Nanobody substitutions against a Phaeodactylibacter nucleotidyl transferase domain protein

A lone tryptophan sits on a helix of the target, a polymerase nucleotidyl transferase domain-containing protein from Phaeodactylibacter. The site takes in this helix, a nearby strand and the loop that follows it. The binder is a 121-residue nanobody. All structures and binding outcomes here are computed, not measured.

Target sequence: MEHSIFETNRTALQSICEKYRVSKLFAFGSVTTARFDYDKSDLDLMVELEHMPPIQKGEYLMAIWNELEQLFGRKVDLLTDQPIQNPYFRSEVFSTRQLIFDGQRKEVSC

Starting nanobody: DVQLQESGGGSVQAGGSLTLSCTASGLIFSIYWAGWYRQAPGKERELIATIESDGITDYKDSVQGRFIITRDNTGDNTKSTVTLQMNRLKPEDTAVYYCNTYDEYRGRFTWGQGTRVTVSS

Predicted structure:
Amino acid sequence: MEHSIFETNRTALQSICEKYRVSKLFAFGSVTTARFDYDKSDLDLMVELEHMPPIQKGEYLMAIWNELEQLFGRKVDLLTDQPIQNPYFRSEVFSTRQLIFDGQRKEVSC
Amino acid sequence: DVQLQESGGGSVQAGGSLTLSCTASGLIFSIYWAGWYRQAPGKERELIATIESDGITDYKDSVQGRFIITRDNTGDNTKSTVTLQMNRLKPEDTAVYYCNTYDEYRGRFTWGQGTRVTVSS
């Protein structure tokens, strides 16, 4: 159950991640737990990109965000690899996050 | 939610200067990045200047050395202003300019409504 939305969209998700040079994509928060509300919950993702100039990173982050919202048909909160300052939010992210795409393997993990 | 208000567009002759402003409200923290996009008639919207949460800036080659992006988010976190100083304007800079912000805490992007800049030869 925890990865069903990602498996359903495996091919498109992999295509997006490869197109924008994603090195890792994680899911976290409620989508990784029994609390996920398939009708109402936003999708919480965290993305790491390959190294690139800041202007290109900005372009790619926007494009990834738009395409993920279109793919999943819901709001996507897309975090980056920037430091998380709120300790409760940091604890939630790192205690629940699950690898969804690994750019070294070019694979969606479900 | 973050809300943006842009200002500073207008008409100017080539060689002139304009200053665009974008005021963001509703930020949870002062940490975020912002960018200025522009869309010329018949062209796709392009990111031309960005300022990251740590203050690092980057520019497209077409505006490097002429445009300066800055951000003032010291003090009260309920509002933050991003500014684009545009110098030595050229007719090719004619476009609608859009402010875009990314709230790194919420993981969300917000667009401004756009402000028109016209540079006559």

Numbering is sequential along each chain and follows no antibody scheme. Each step makes substitutions in the parent, the best nanobody so far.

1. Glu52Leu + Tyr105Phe alters CDR2 and CDR3, where Glu52 grazes target Pro54 and Tyr105 grazes target Leu79, Asn86 and Phe89. The predicted verdict is an equivalent binder, and the parent stays. Leu52 packs against target Pro54 while Phe105 has no stable contact, so a small gain may offset a small loss.

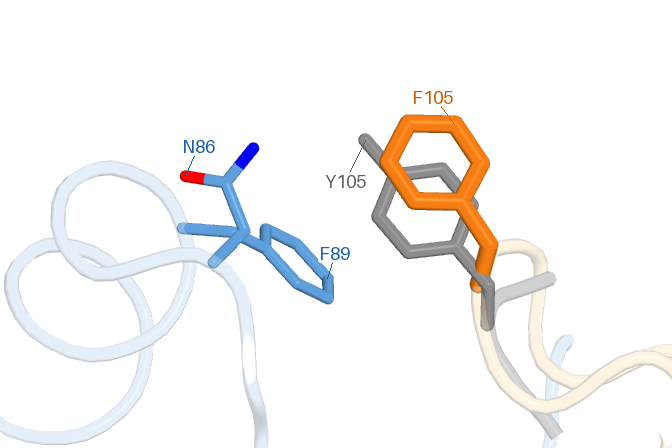
Tyr105Phe beside target Asn86 and Phe89, with the old side chain gray, the new one orange and target residues blue. The close-ups each come from a single predicted structure, whose polar contacts are dashed; the text follows the consensus of the predictions, so the two can differ.

2. Asp58Thr + Tyr105Gly replaces the same tyrosine and a CDR2 aspartate that rests on target Pro54 and Ile55, hydrogen bonding to the Ile55 backbone. Modelling suggests that the binder loses much of its affinity, and the parent is kept. No reliable pose emerges. Aspartate suits the exposed amides at the start of a helix, so its removal may matter, but this step cannot separate the two substitutions.

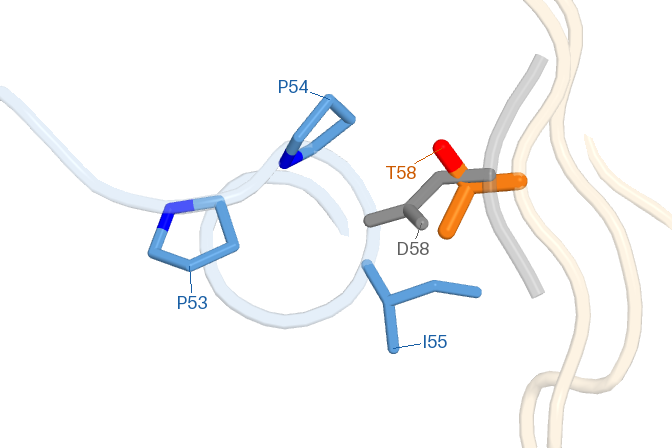
Asp58Thr with target Pro53, Pro54 and Ile55.

3. Trp33Tyr + Tyr102Phe changes a CDR1 tryptophan lying on target Gly58 and a CDR3 tyrosine that contacts target Thr80 and hydrogen bonds to the Leu78 backbone. Assessed against the target, the variant shows little change in predicted affinity and is not adopted. Both new rings reach target Leu61, with Tyr33 still on Gly58 and Phe102 against Leu78 and Thr80. Binder Ser53 gains a hydrogen bond to target Gln82, and binder Glu104 moves from there to target Gln85. These contacts may compensate for the lost hydroxyl bond.

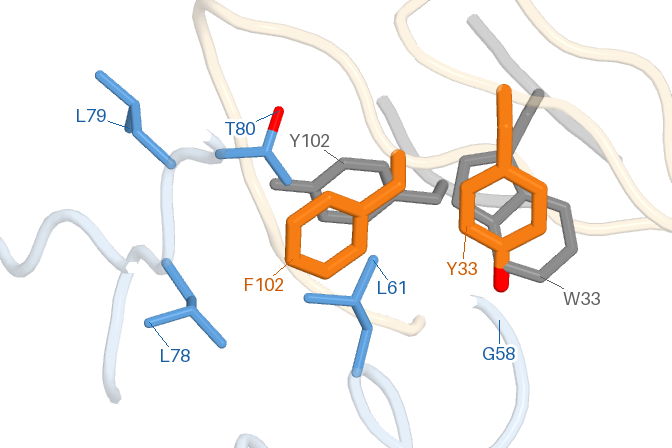
Trp33Tyr + Tyr102Phe with target Gly58, Leu61, Leu78, Leu79 and Thr80.

4. Tyr32Val + Glu104Asn replaces a CDR1 tyrosine with no stable contact and a CDR3 glutamate lying against target Gln82. Benchmarked against the parent, the variant ranks higher for predicted binding and takes its place. Val32 packs against target Gln82, and Asn104 hydrogen bonds to the backbone of target Thr80, Gln82 and Pro83. An amide can donate bonds to carbonyls as a carboxylate cannot, though either substitution could account for the gain.

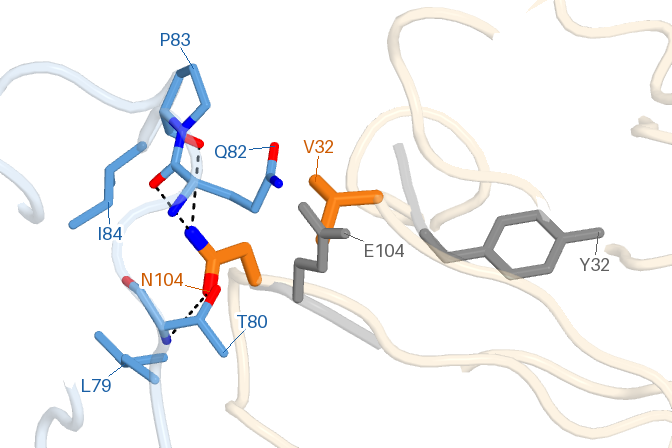
Tyr32Val + Glu104Asn with target Leu79, Thr80, Gln82, Pro83 and Ile84.

5. In the parent for Trp33Phe + Glu52Val, Trp33 only brushes target Gly58, and Glu52 brushes target Pro54, Lys57 and Gln82. Under these substitutions, computed affinity goes up, and both are carried forward. Phe33 settles on target Gly58 and Leu61, and Val52 on target Pro54. Together, the smaller nonpolar side chains probably fit this helix face more closely.

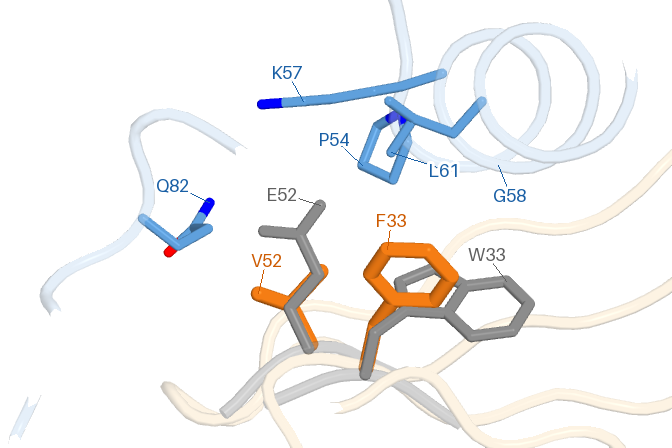
Trp33Phe + Glu52Val with target Pro54, Lys57, Gly58, Leu61 and Gln82.

6. Ile56Glu changes a CDR2 residue in marginal contact with target Pro54. With glutamate swapped in, the nanobody is predicted to be a weaker binder, and the parent stays. Glu56 packs against that proline, so the contacts do not readily explain the loss.

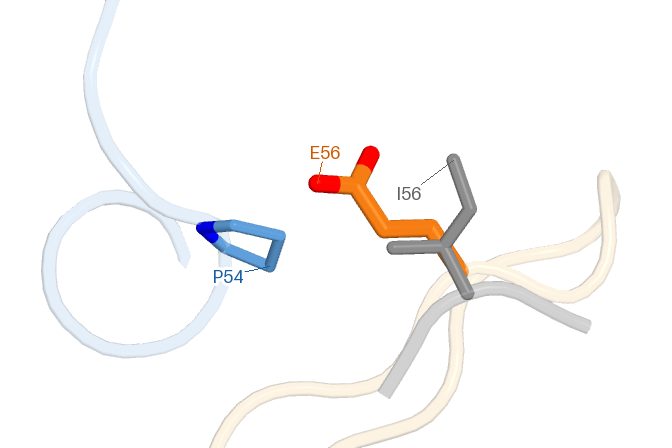
Ile56Glu with target Pro54.

7. Phe33Tyr + Tyr102Gln alters the ring on target Gly58 and Leu61, and the tyrosine bonded to the backbone of target Leu78 and Thr80. The computed verdict is an impaired binder, which is dropped. Tyr33 merely grazes target Gly58, Gln102 bonds only to target Thr80, and binder Asn104 loses its bonds to target Thr80 and Gln82. New packing elsewhere, on target Met62, Gln85 and Phe89, apparently fails to compensate. Added polarity near target Leu61 may contribute, although neither substitution is isolated.

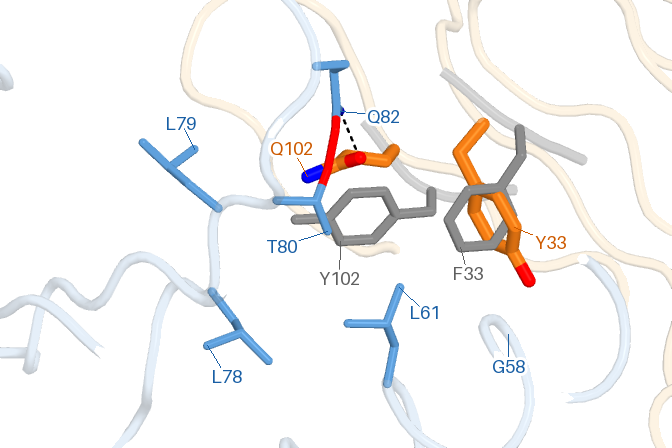
Phe33Tyr + Tyr102Gln with target Gly58, Leu61, Leu78, Leu79, Thr80 and Gln82.

8. Phe29Gln replaces a CDR1 ring that lightly touches target Gln85. Evaluated against the target, the variant shows a predicted gain in affinity and becomes the parent. Gln29 hydrogen bonds to target Gln85 through its own backbone, so the side chain may act indirectly, perhaps by letting CDR1 settle differently.

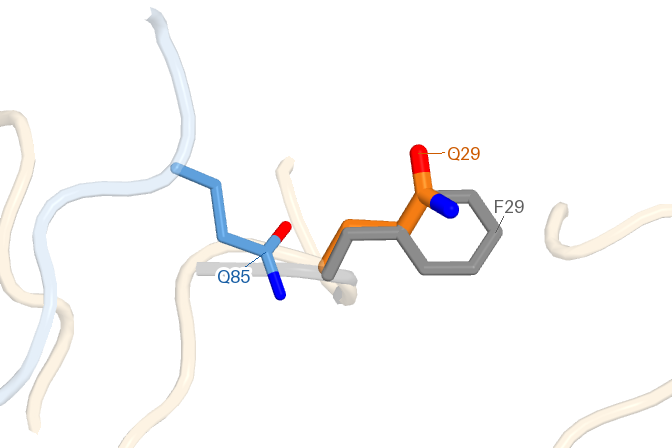
Phe29Gln with target Gln85.

9. Asp58Thr, now alone, removes the aspartate that sits on target Pro54 and Ile55 and bonds to the latter's backbone. Compared with the parent, the variant ranks far lower for predicted binding and is discarded. Its pose is uncertain, but this substitution is enough for a large loss, plausibly because threonine cannot reproduce the carboxylate's bond to the helix end.

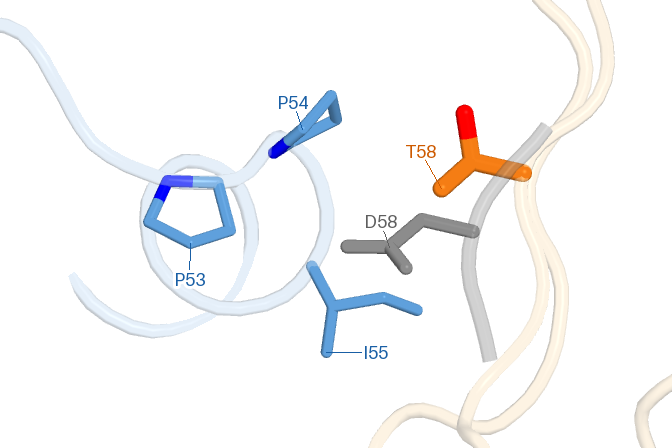
Asp58Thr with target Pro53, Pro54 and Ile55.

10. Ile56Glu recurs in the parent carrying Gln29, where Ile56 still skims target Pro54. Under this substitution, modelled affinity holds about steady, and the parent is retained. Glu56 again packs against the proline. The contacts do not explain the difference from step 6, but neither step favors glutamate.

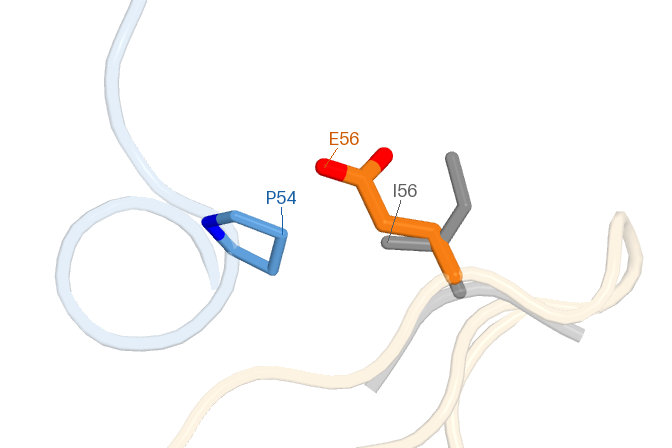
Ile56Glu with target Pro54.

11. Asp58Phe + Tyr105Phe replaces the aspartate bonded to target Ile55 and a tyrosine now resting on target Phe89. With both swapped in, the nanobody is expected to bind far more weakly, and neither is kept. Phe105 contacts target Asn86 and Phe89, while Phe58 keeps target Pro54 but loses Ile55. Binder Leu47 and Val52 also lose helix contacts, and binder Phe33 shifts from target Lys57 to Gly58. Given step 9, the missing aspartate is the likelier cause.

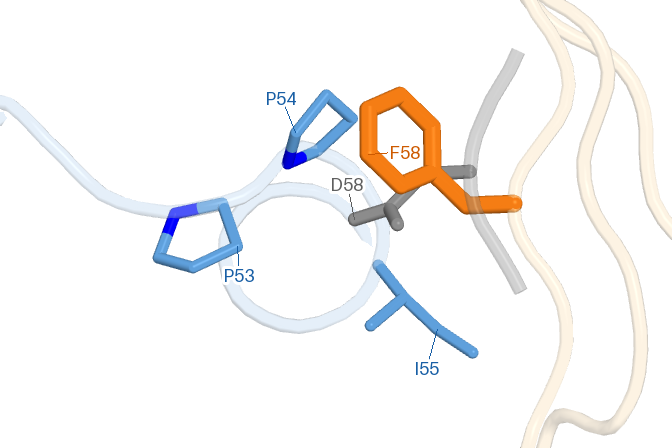
Asp58Phe with target Pro53, Pro54 and Ile55.

12. Asn100Gly removes a CDR3 side chain that scarcely reaches target Met62. The predicted verdict is a severely impaired binder, so the parent stands. Gly100 makes no stable contact, binder Tyr105 leaves target Phe89, and binder Tyr37 meets target Met62. These changes seem small for such a loss; glycine may loosen the base of CDR3.

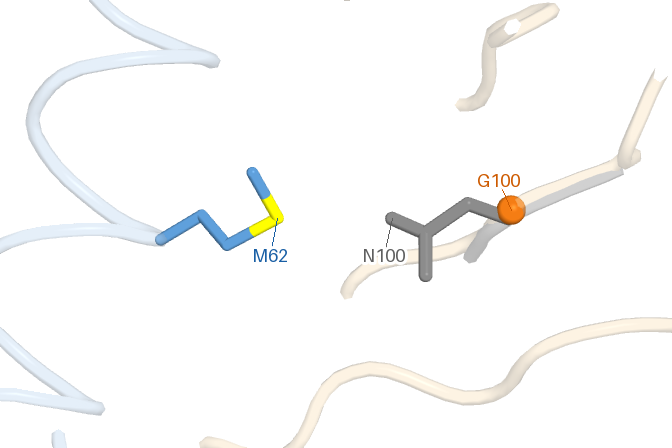
Asn100Gly with target Met62.

13. Asn104Asp + Arg108Met alters two CDR3 residues: Asn104 hydrogen bonds to target Thr80 and Gln82, and Arg108 forms salt bridges with target Asp42 and Asp77, close to the like-charged Lys75. Modelling suggests a large loss of affinity, and the variant is set aside. Both new residues make only glancing contacts, and packing on target Pro54 and Phe89 is reduced. The lost hydrogen bonds, the lost salt bridges or both may be responsible.

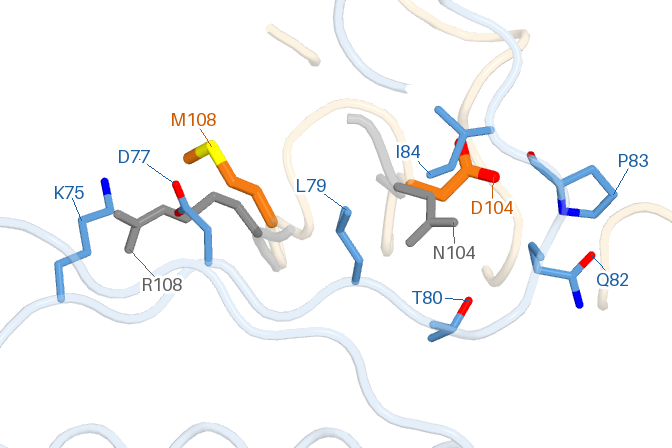
Asn104Asp + Arg108Met with target Lys75, Asp77, Leu79, Thr80, Gln82, Pro83 and Ile84.

14. Asp58Asn + Arg106Asp changes the aspartate on target Pro54 and Ile55, and a CDR3 arginine grazing target Asp77 and Leu79. Assessed against the target, the variant shows a large predicted loss in affinity and is not kept. No dependable pose is available. Binder position 58 may need its charge, or the new Asp106 may repel target Asp77.

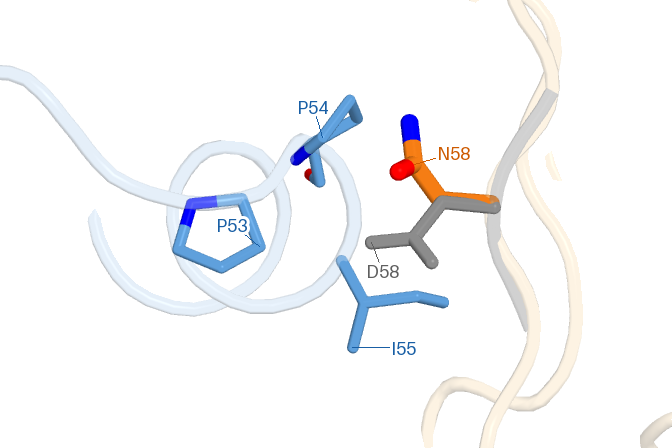
Asp58Asn laid onto the parent's pose, with target Pro53, Pro54 and Ile55.

15. Asn104Tyr replaces the amide bonded to target Thr80 and Gln82. Benchmarked against the parent, the variant ranks far lower for computed binding and is dropped. Tyr104 lies along target Gln82, Pro83 and Ile84, bonding to the backbone of the last two. Binder Phe33 loses target Lys57, and binder Tyr105 loses target Phe89. The ring is probably too long to make the original bonds and displaces its neighbors.

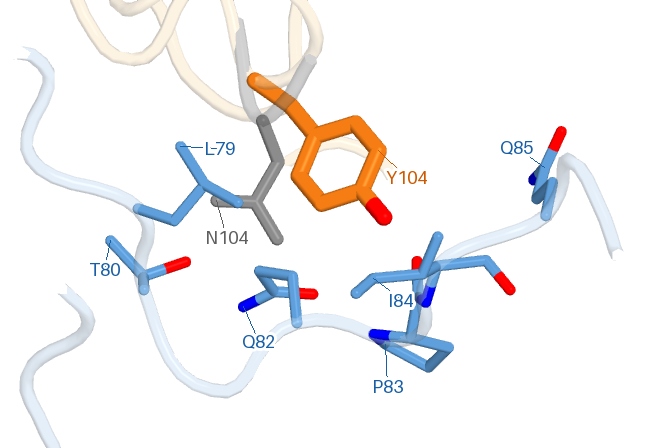
Asn104Tyr with target Leu79, Thr80, Gln82, Pro83, Ile84 and Gln85.

16. Tyr102Leu replaces a ring that packs against target Leu61 and Thr80 and bonds to the backbone of Leu78 and Thr80. Under this substitution, predicted affinity goes up, and it is adopted. Leu102 only brushes those residues, and binder Lys60 loses its packing on target Ile55, so the contacts do not explain the gain. A smaller nonpolar side chain may simply be easier to accommodate.

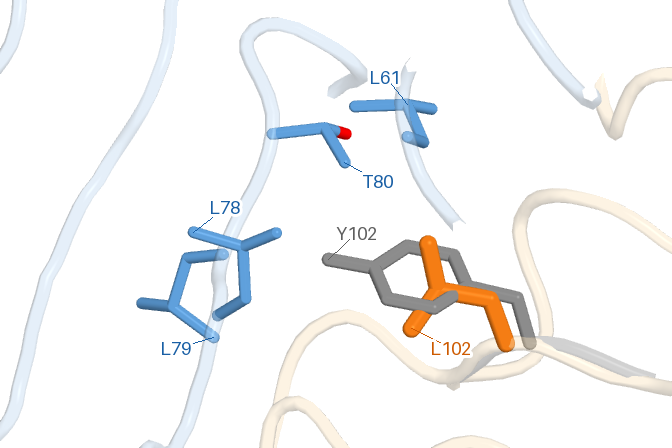
Tyr102Leu with target Leu61, Leu78, Leu79 and Thr80.

The best design carries Phe29Gln + Tyr32Val + Trp33Phe + Glu52Val + Tyr102Leu + Glu104Asn. It is predicted to bind far better than the start, with a confidently modelled interface.

Final nanobody: DVQLQESGGGSVQAGGSLTLSCTASGLIQSIVFAGWYRQAPGKERELIATIVSDGITDYKDSVQGRFIITRDNTGDNTKSTVTLQMNRLKPEDTAVYYCNTLDNYRGRFTWGQGTRVTVSS

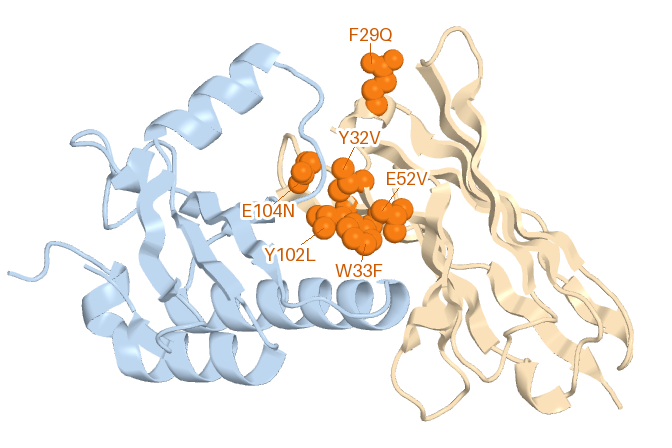
The final complex, with the target pale blue, the binder pale orange and side chains that differ from the start as orange spheres.

On the target helix, the predictions favor aspartate at binder position 58, bonded to the backbone of target Ile55, with nonpolar packing nearby from binder Phe33 and Val52. Binder Leu47, Thr50, Phe109 and Trp111 also cover this helix, with Phe109 against target Trp65, and binder Lys60 pairs with target Glu59, although none of these is varied.

Along the target strand and loop, they favor a short amide at binder position 104, accompanied by Val32. Binder Gly107 pairs with the backbone of target Leu78, binder Arg108 bridges target Asp42 and Asp77, and binder Tyr105 rests on target Phe89 just beyond. Binder Leu102 and Gln29 are preferred despite little direct contact in the final model. The predictions argue against replacing binder Asp58, placing glycine at 100 or tyrosine at 104, and giving up Asn104 and Arg108 together.